Researcher: What surface of the target does the binder cover?

Modeller: It covers a stretch of beta sheet rich in methionines and other nonpolar side chains, along with neighbouring helical and loop residues, on a bacterial glyoxalase/fosfomycin resistance/dioxygenase domain-containing protein.

Researcher: Here is the target sequence: MKINPYLIFNGDCKAAFTFYAQALQGKLEAMMSFGETPAAEHVPKEHHHLIIHTCLKVGDQMLMASDTTPDRPTPGMSGCSISLNVDSVAEADRVFNALAEGGKVEMPLEATFWAARFGMLVDKFGVAWMVNCEKDQ

And here is the starting design, a 75-residue minibinder: SETKAEKRRRSKRLKRIVVRAIKRYIKEEKKKIKDRKDLEFAFIRALAAGMTFLQEQGLNPFDKDFLNDLKPVVD

The two are predicted to dock like this:
Amino acid sequence: MKINPYLIFNGDCKAAFTFYAQALQGKLEAMMSFGETPAAEHVPKEHHHLIIHTCLKVGDQMLMASDTTPDRPTPGMSGCSISLNVDSVAEADRVFNALAEGGKVEMPLEATFWAARFGMLVDKFGVAWMVNCEKDQ
Amino acid sequence: SETKAEKRRRSKRLKRIVVRAIKRYIKEEKKKIKDRKDLEFAFIRALAAGMTFLQEQGLNPFDKDFLNDLKPVVD
């Protein structure tokens, strides 16, 4: 069994996943627009650039996403966060700062009683993240 | 590990299964969905779900055989 987060954007999918590939040091395995698929026949040409499927591979894990169509906007992400568990304080600091660029820090990345680093942010695309680095390995 | 020939056969089989599943789903949704735009949106989501499945199987969702087989689904 695998669990893969699947995100829905209101037109930002390409920009968001390009950003996440850099921030998470991952590889975009796919980035397919509506215009490249049979969906093109059901979407106005001005929307053919929107993303029907993208997949970002990070290690052996995958994040996936698409854009919704403009006539069916998503209300955005709420009540959900993506939690990153990293192996070192240096990686926690790097990835948190990368994701926080242009976004909002909800809880600064700091040591806590349970973690060498923990922090919370909402990125510039409205996606919520937590970054955690365990103590004591 | 899987040979190239075995992967090619599995790829063709799984893509055929996905195409049939999408076509069956849309056929059933046509019975329930009266708004043409709602049906077109259902097809878009089904197509995205099929691509997600193929990606999870380590298969390329850009295969033109897969995409071409779906062109007549919403007519």

How should I read the comparisons?

Modeller: However believable, the structures and binding effects are all computed, not measured. Each round makes a substitution in the working design, the best so far, and is judged against it.

Researcher: Take I44L, in the binder's second helix. What does it do?

Modeller: I44 rests against target F34. With leucine, predicted affinity is lower. The variant has no reliable placement on the target, so I can only suggest that isoleucine's branching suits this spot.

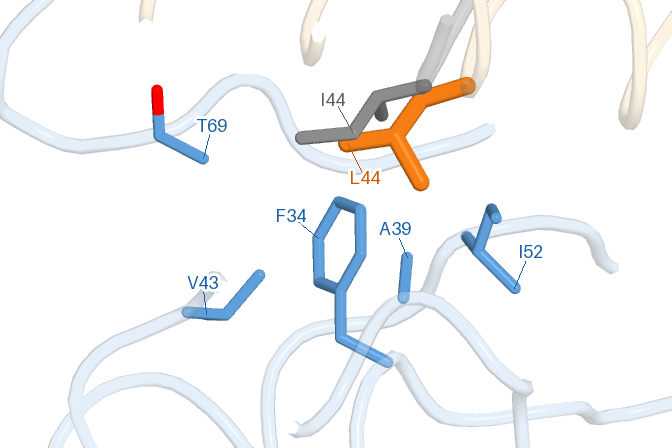
I44L, with the old side chain in gray, the new one in orange, and target residues including F34, A39 and V43 in blue. The close-ups each come from a single predicted structure, whose polar contacts are dashed; only those that persist from model to model count as bonds in the text.

Researcher: And L47W, further along that helix?

Modeller: L47 touches I52 in the target's sheet. Tryptophan underperforms in silico, and its contacts are uncertain. Its double ring may need more room than is available.

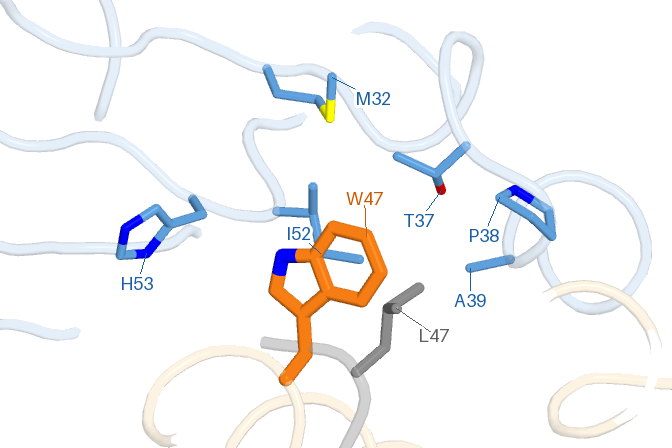
L47W near target M32, T37, I52 and H53.

Researcher: What about reversing a charge with E40K?

Modeller: E40, also in the second helix, lies against target H42 and hydrogen-bonds to it. Lysine gives lower predicted affinity and no dependable pose. Unlike glutamate, its charged side chain cannot accept a hydrogen bond, which may matter beside histidine.

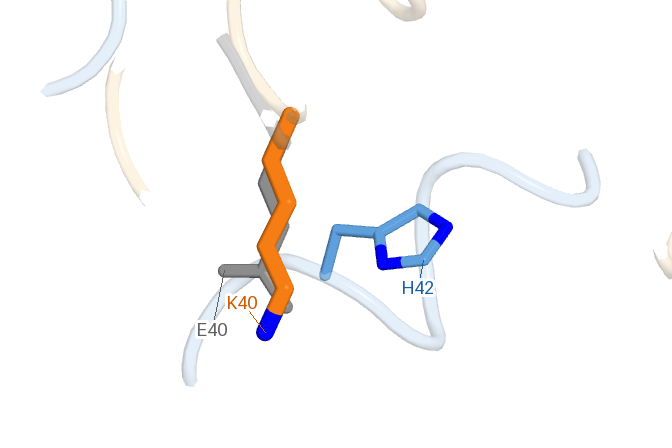
E40K beside target H42.

Researcher: How does Q55Y fare?

Modeller: From the same helix, Q55 hydrogen-bonds to target H53 and nestles against H53, C55 and M64 in the sheet. The tyrosine variant underperforms in silico. Its placement is unresolved, but a rigid ring could struggle to reproduce the bond made by a flexible amide.

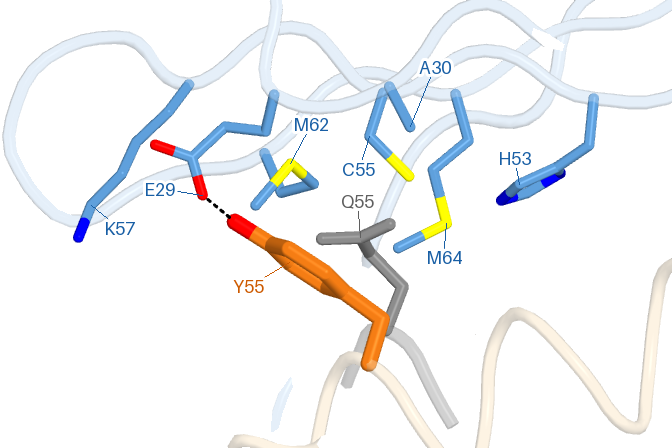
Q55Y among target H53, C55, M62 and M64.

Researcher: What happens with K71L, in the third helix?

Modeller: K71 leans on target P38. Predicted affinity is lower with leucine, and no trustworthy structure shows why. Contact with a proline does not guarantee that a more hydrophobic residue will help.

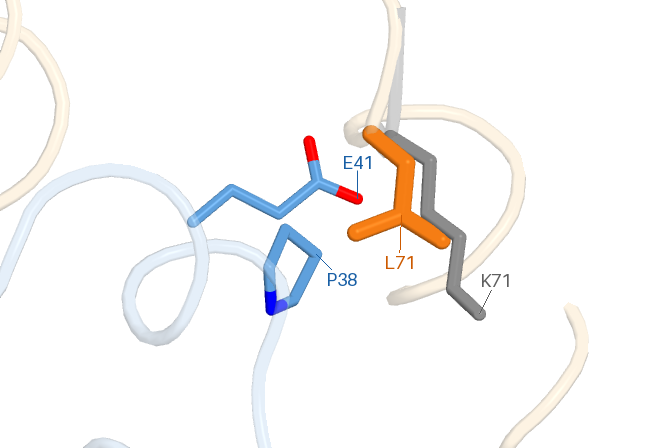
K71L laid onto the earlier design's pose, near target P38 and E41.

Researcher: And K37W, back in the second helix?

Modeller: K37 makes a backbone hydrogen bond to R72, in a target loop. Tryptophan underperforms in silico, leaving the binding arrangement unclear. A backbone bond need not depend on the side chain, so that contact does not explain the result.

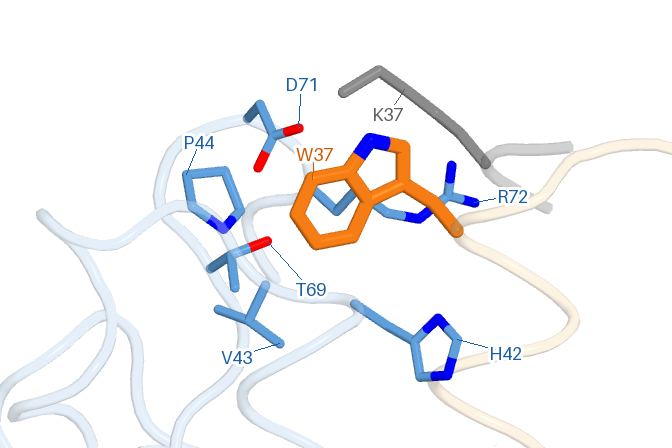
K37W near target T69, D71 and R72.

Researcher: What does T52V do?

Modeller: T52, in the second helix, meets Y6 and M64 on the target's sheet. Valine has lower predicted affinity and cannot be placed with confidence. It is nearly threonine's size, so perhaps a methyl is harder to accommodate here than a hydroxyl.

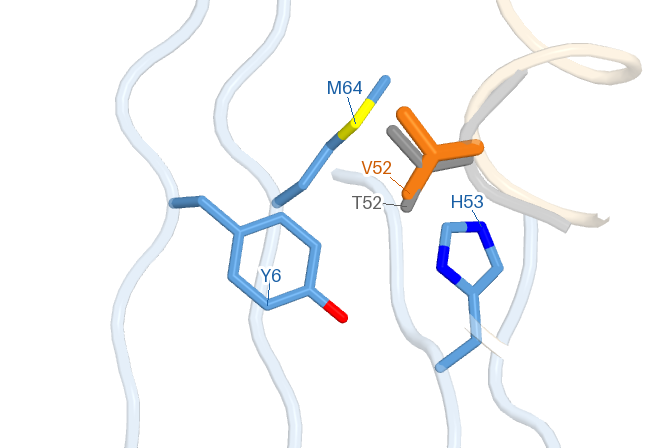
T52V facing target Y6, H53 and M64.

Researcher: How about F43D?

Modeller: F43 extends from the second helix to target P38 and H42. In silico, aspartate underperforms. There is no firm pose to inspect, but a short, charged side chain probably cannot cover those rings as phenylalanine does.

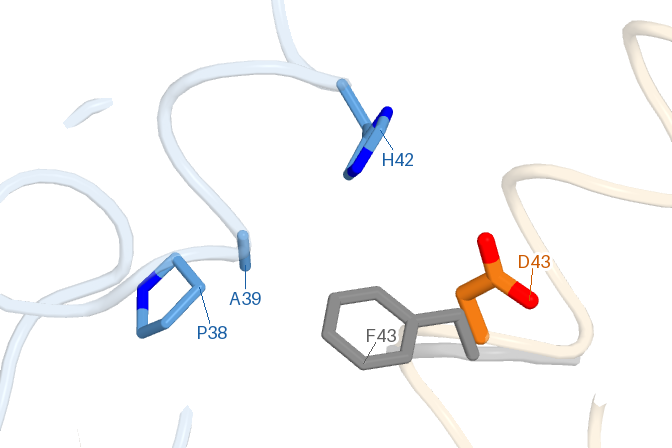
F43D laid onto the earlier design's pose, near target P38, A39 and H42.

Researcher: What about E40R?

Modeller: This replaces the glutamate bonded to target H42. Predicted affinity is lower, and the complex is poorly defined. Together with the lysine result, that suggests the position prefers a hydrogen-bond acceptor to a long, positive side chain.

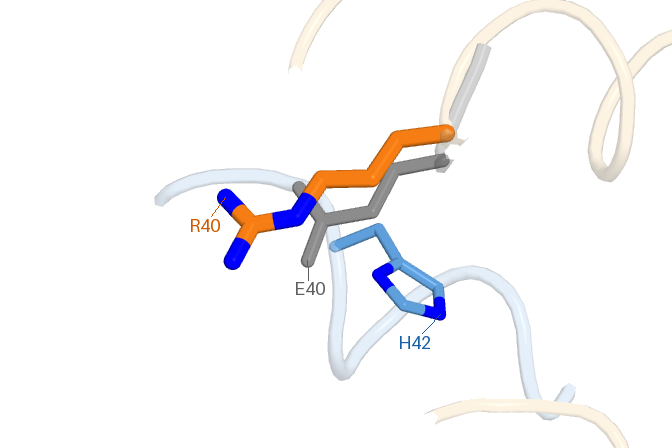
E40R beside target H42.

Researcher: And T52L?

Modeller: Leucine replaces the threonine against target Y6 and M64, and it underperforms in silico. Its contacts cannot be assigned reliably. As with valine, extra nonpolar bulk may be unwelcome here. The starting sequence remains the working design.

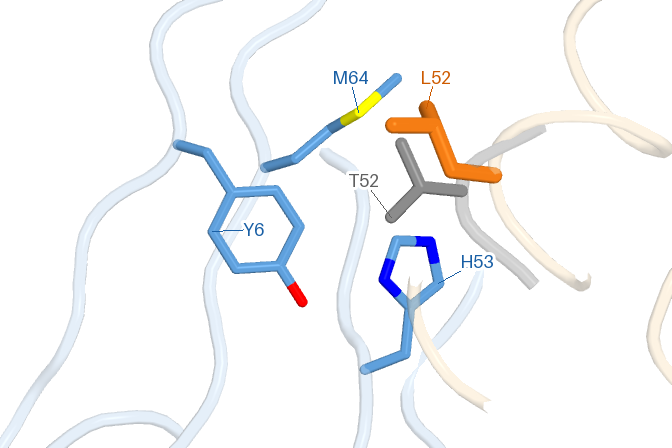
T52L facing target Y6, H53 and M64.

Researcher: What comes of F62E, in the loop between the binder's second and third helices?

Modeller: F62 lies over target A30 and M32. With glutamate, predicted affinity is much higher, and this becomes the working design. E62 keeps the contact with M32 but not A30. Elsewhere, binder F41 gains target T69, and binder E56 gains target M64. Removing the bulky ring may let the second helix settle more fully onto the target.

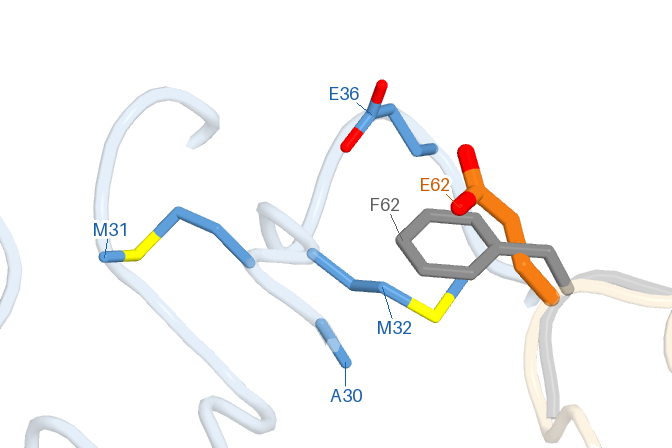
F62E near target A30, M31, M32 and E36.

Researcher: With that carried forward, what does M51L do?

Modeller: M51, in the second helix, sits against target M32, I52 and H53. Leucine outperforms it in silico and is kept. It touches the same residues, while binder P61 now reaches target M32. The shorter, less flexible side chain may fill this patch with less loss of freedom on binding.

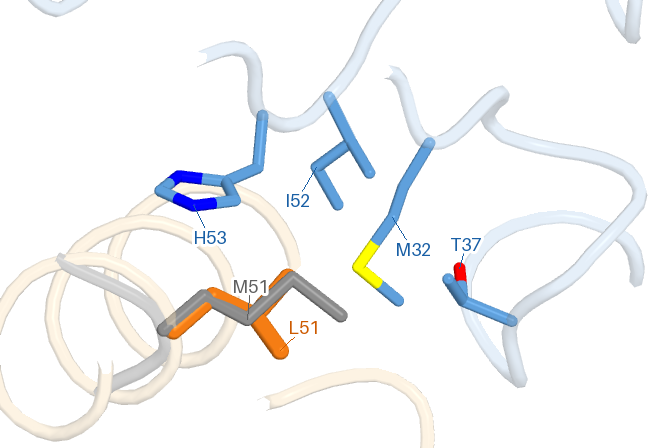
M51L among target M32, T37, I52 and H53.

Researcher: How does L67K fare, in the third helix?

Modeller: In the working design, L67 touches target T37 and P38. Predicted affinity is lower with lysine, so leucine stays. K67 instead lies against target E36 and hydrogen-bonds to its backbone, and binder P61 gains target H53. Those additions apparently do not repay the lost packing.

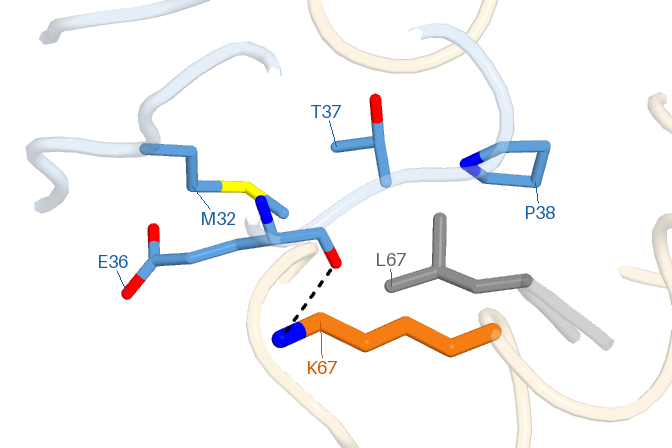
L67K near target M32, E36, T37 and P38.

Researcher: And V74L, in the binder's tail?

Modeller: V74 contacts target H42. Predicted affinity is essentially unchanged, so the working design keeps valine. Leucine meets the same histidine, and its extra carbon seems to add nothing useful.

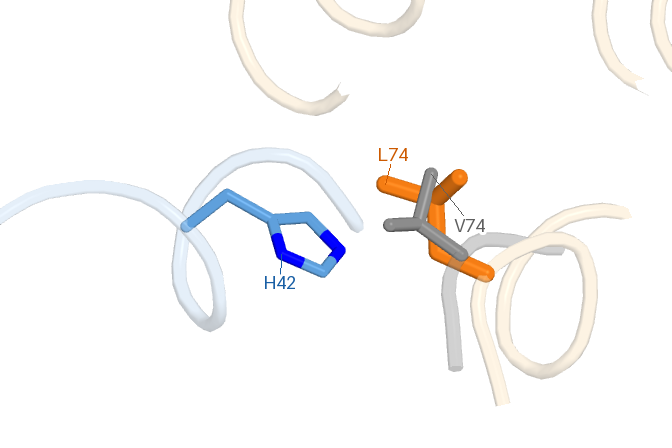
V74L beside target H42.

Researcher: What does I44L do on the present working design?

Modeller: I44 still rests on target F34. Leucine underperforms in silico here too, and is left out. It touches target A39 instead of F34, and binder F41 loses target T69. Moving the branch point probably redirects the side chain and disturbs its neighbour's packing.

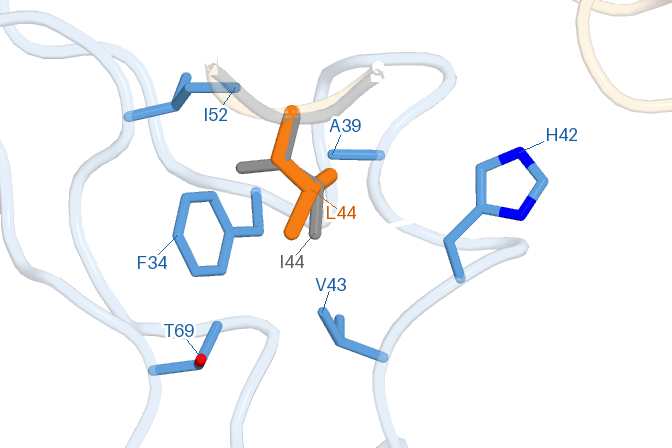
I44L among target F34, A39, V43 and T69.

Researcher: What about T52A?

Modeller: T52 lies against target Y6 and M64. Alanine gives higher predicted affinity and joins the working design. It retains only the M64 contact, so added contacts do not explain the gain. A small side chain may let the helix sit more comfortably on the sheet. That fits the valine and leucine results, although those come from the starting design.

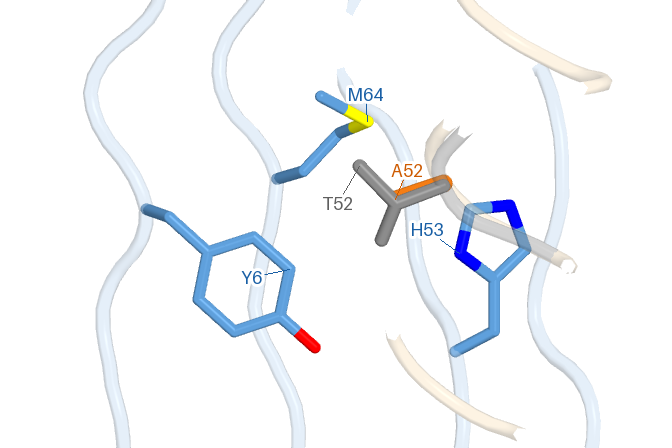
T52A facing target Y6, H53 and M64.

Researcher: And E56V, a turn further along the helix?

Modeller: E56 touches target M64. The valine variant performs about equally in silico, so glutamate stays. Valine also reaches M64, suggesting that this contact does not depend on charge.

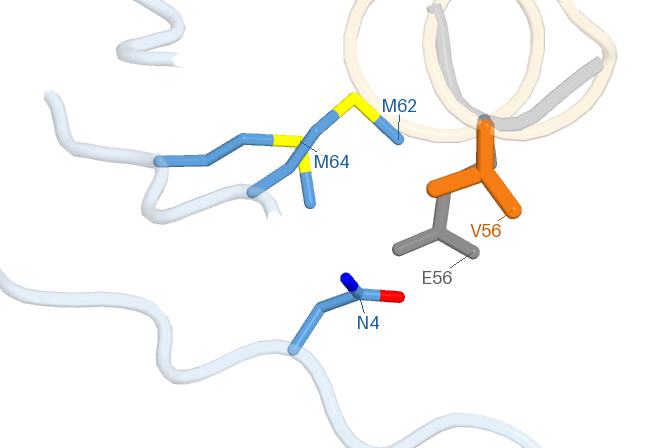
E56V near target N4, M62 and M64.

Researcher: Which design comes out best overall?

Modeller: The one carrying M51L+T52A+F62E, which has a confidently modelled interface and much higher predicted affinity than the start. Its sequence is: SETKAEKRRRSKRLKRIVVRAIKRYIKEEKKKIKDRKDLEFAFIRALAAGLAFLQEQGLNPEDKDFLNDLKPVVD

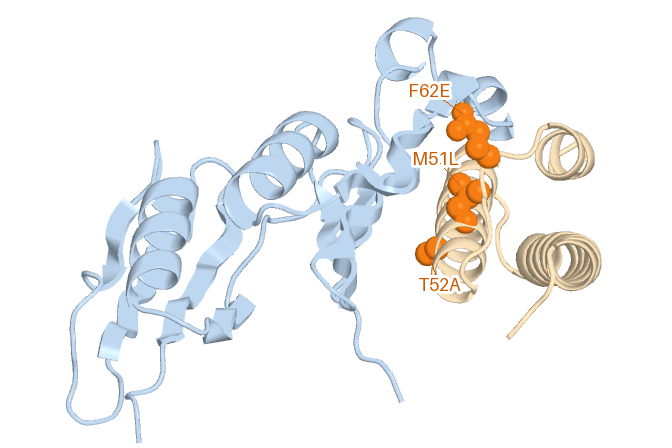
The whole final complex, with the target in pale blue, the binder in pale orange and the side chains of M51L+T52A+F62E as orange spheres.

Researcher: What does this target want from a binder?

Modeller: The predictions favor an interface carried by the binder's second helix. Over the sheet, they favor medium-sized nonpolar residues, with L47 on target I52 and L51 on target M32, I52 and H53. A small residue suits position 52, against target M64, and Q55 supplies a hydrogen bond to target H53. Isoleucine is preferred to leucine at 44, although its contact with target F34 is absent from the final model.

Around the sheet, the favored design puts aromatic F43 on target P38 and H42, and acidic E40 in a hydrogen bond with that histidine. Nonpolar L67 covers target T37 and P38, with binder K71 alongside. Target R72 meets the binder's K37 backbone and F41 ring and forms a salt bridge with its D38, while binder R45 hydrogen-bonds to target S66. No substitution tests D38, F41 or R45.

The predictions argue against large rings at binder positions 37, 47 and 55, positive charge at 40 or 67, aspartate at 43, leucine at 71 and extra bulk at 52. Positions 56 and 74 tolerate the alternatives tried. At loop position 62, glutamate is strongly favored over phenylalanine despite the like charge of target E36 nearby, possibly because it lets the main helix fit better.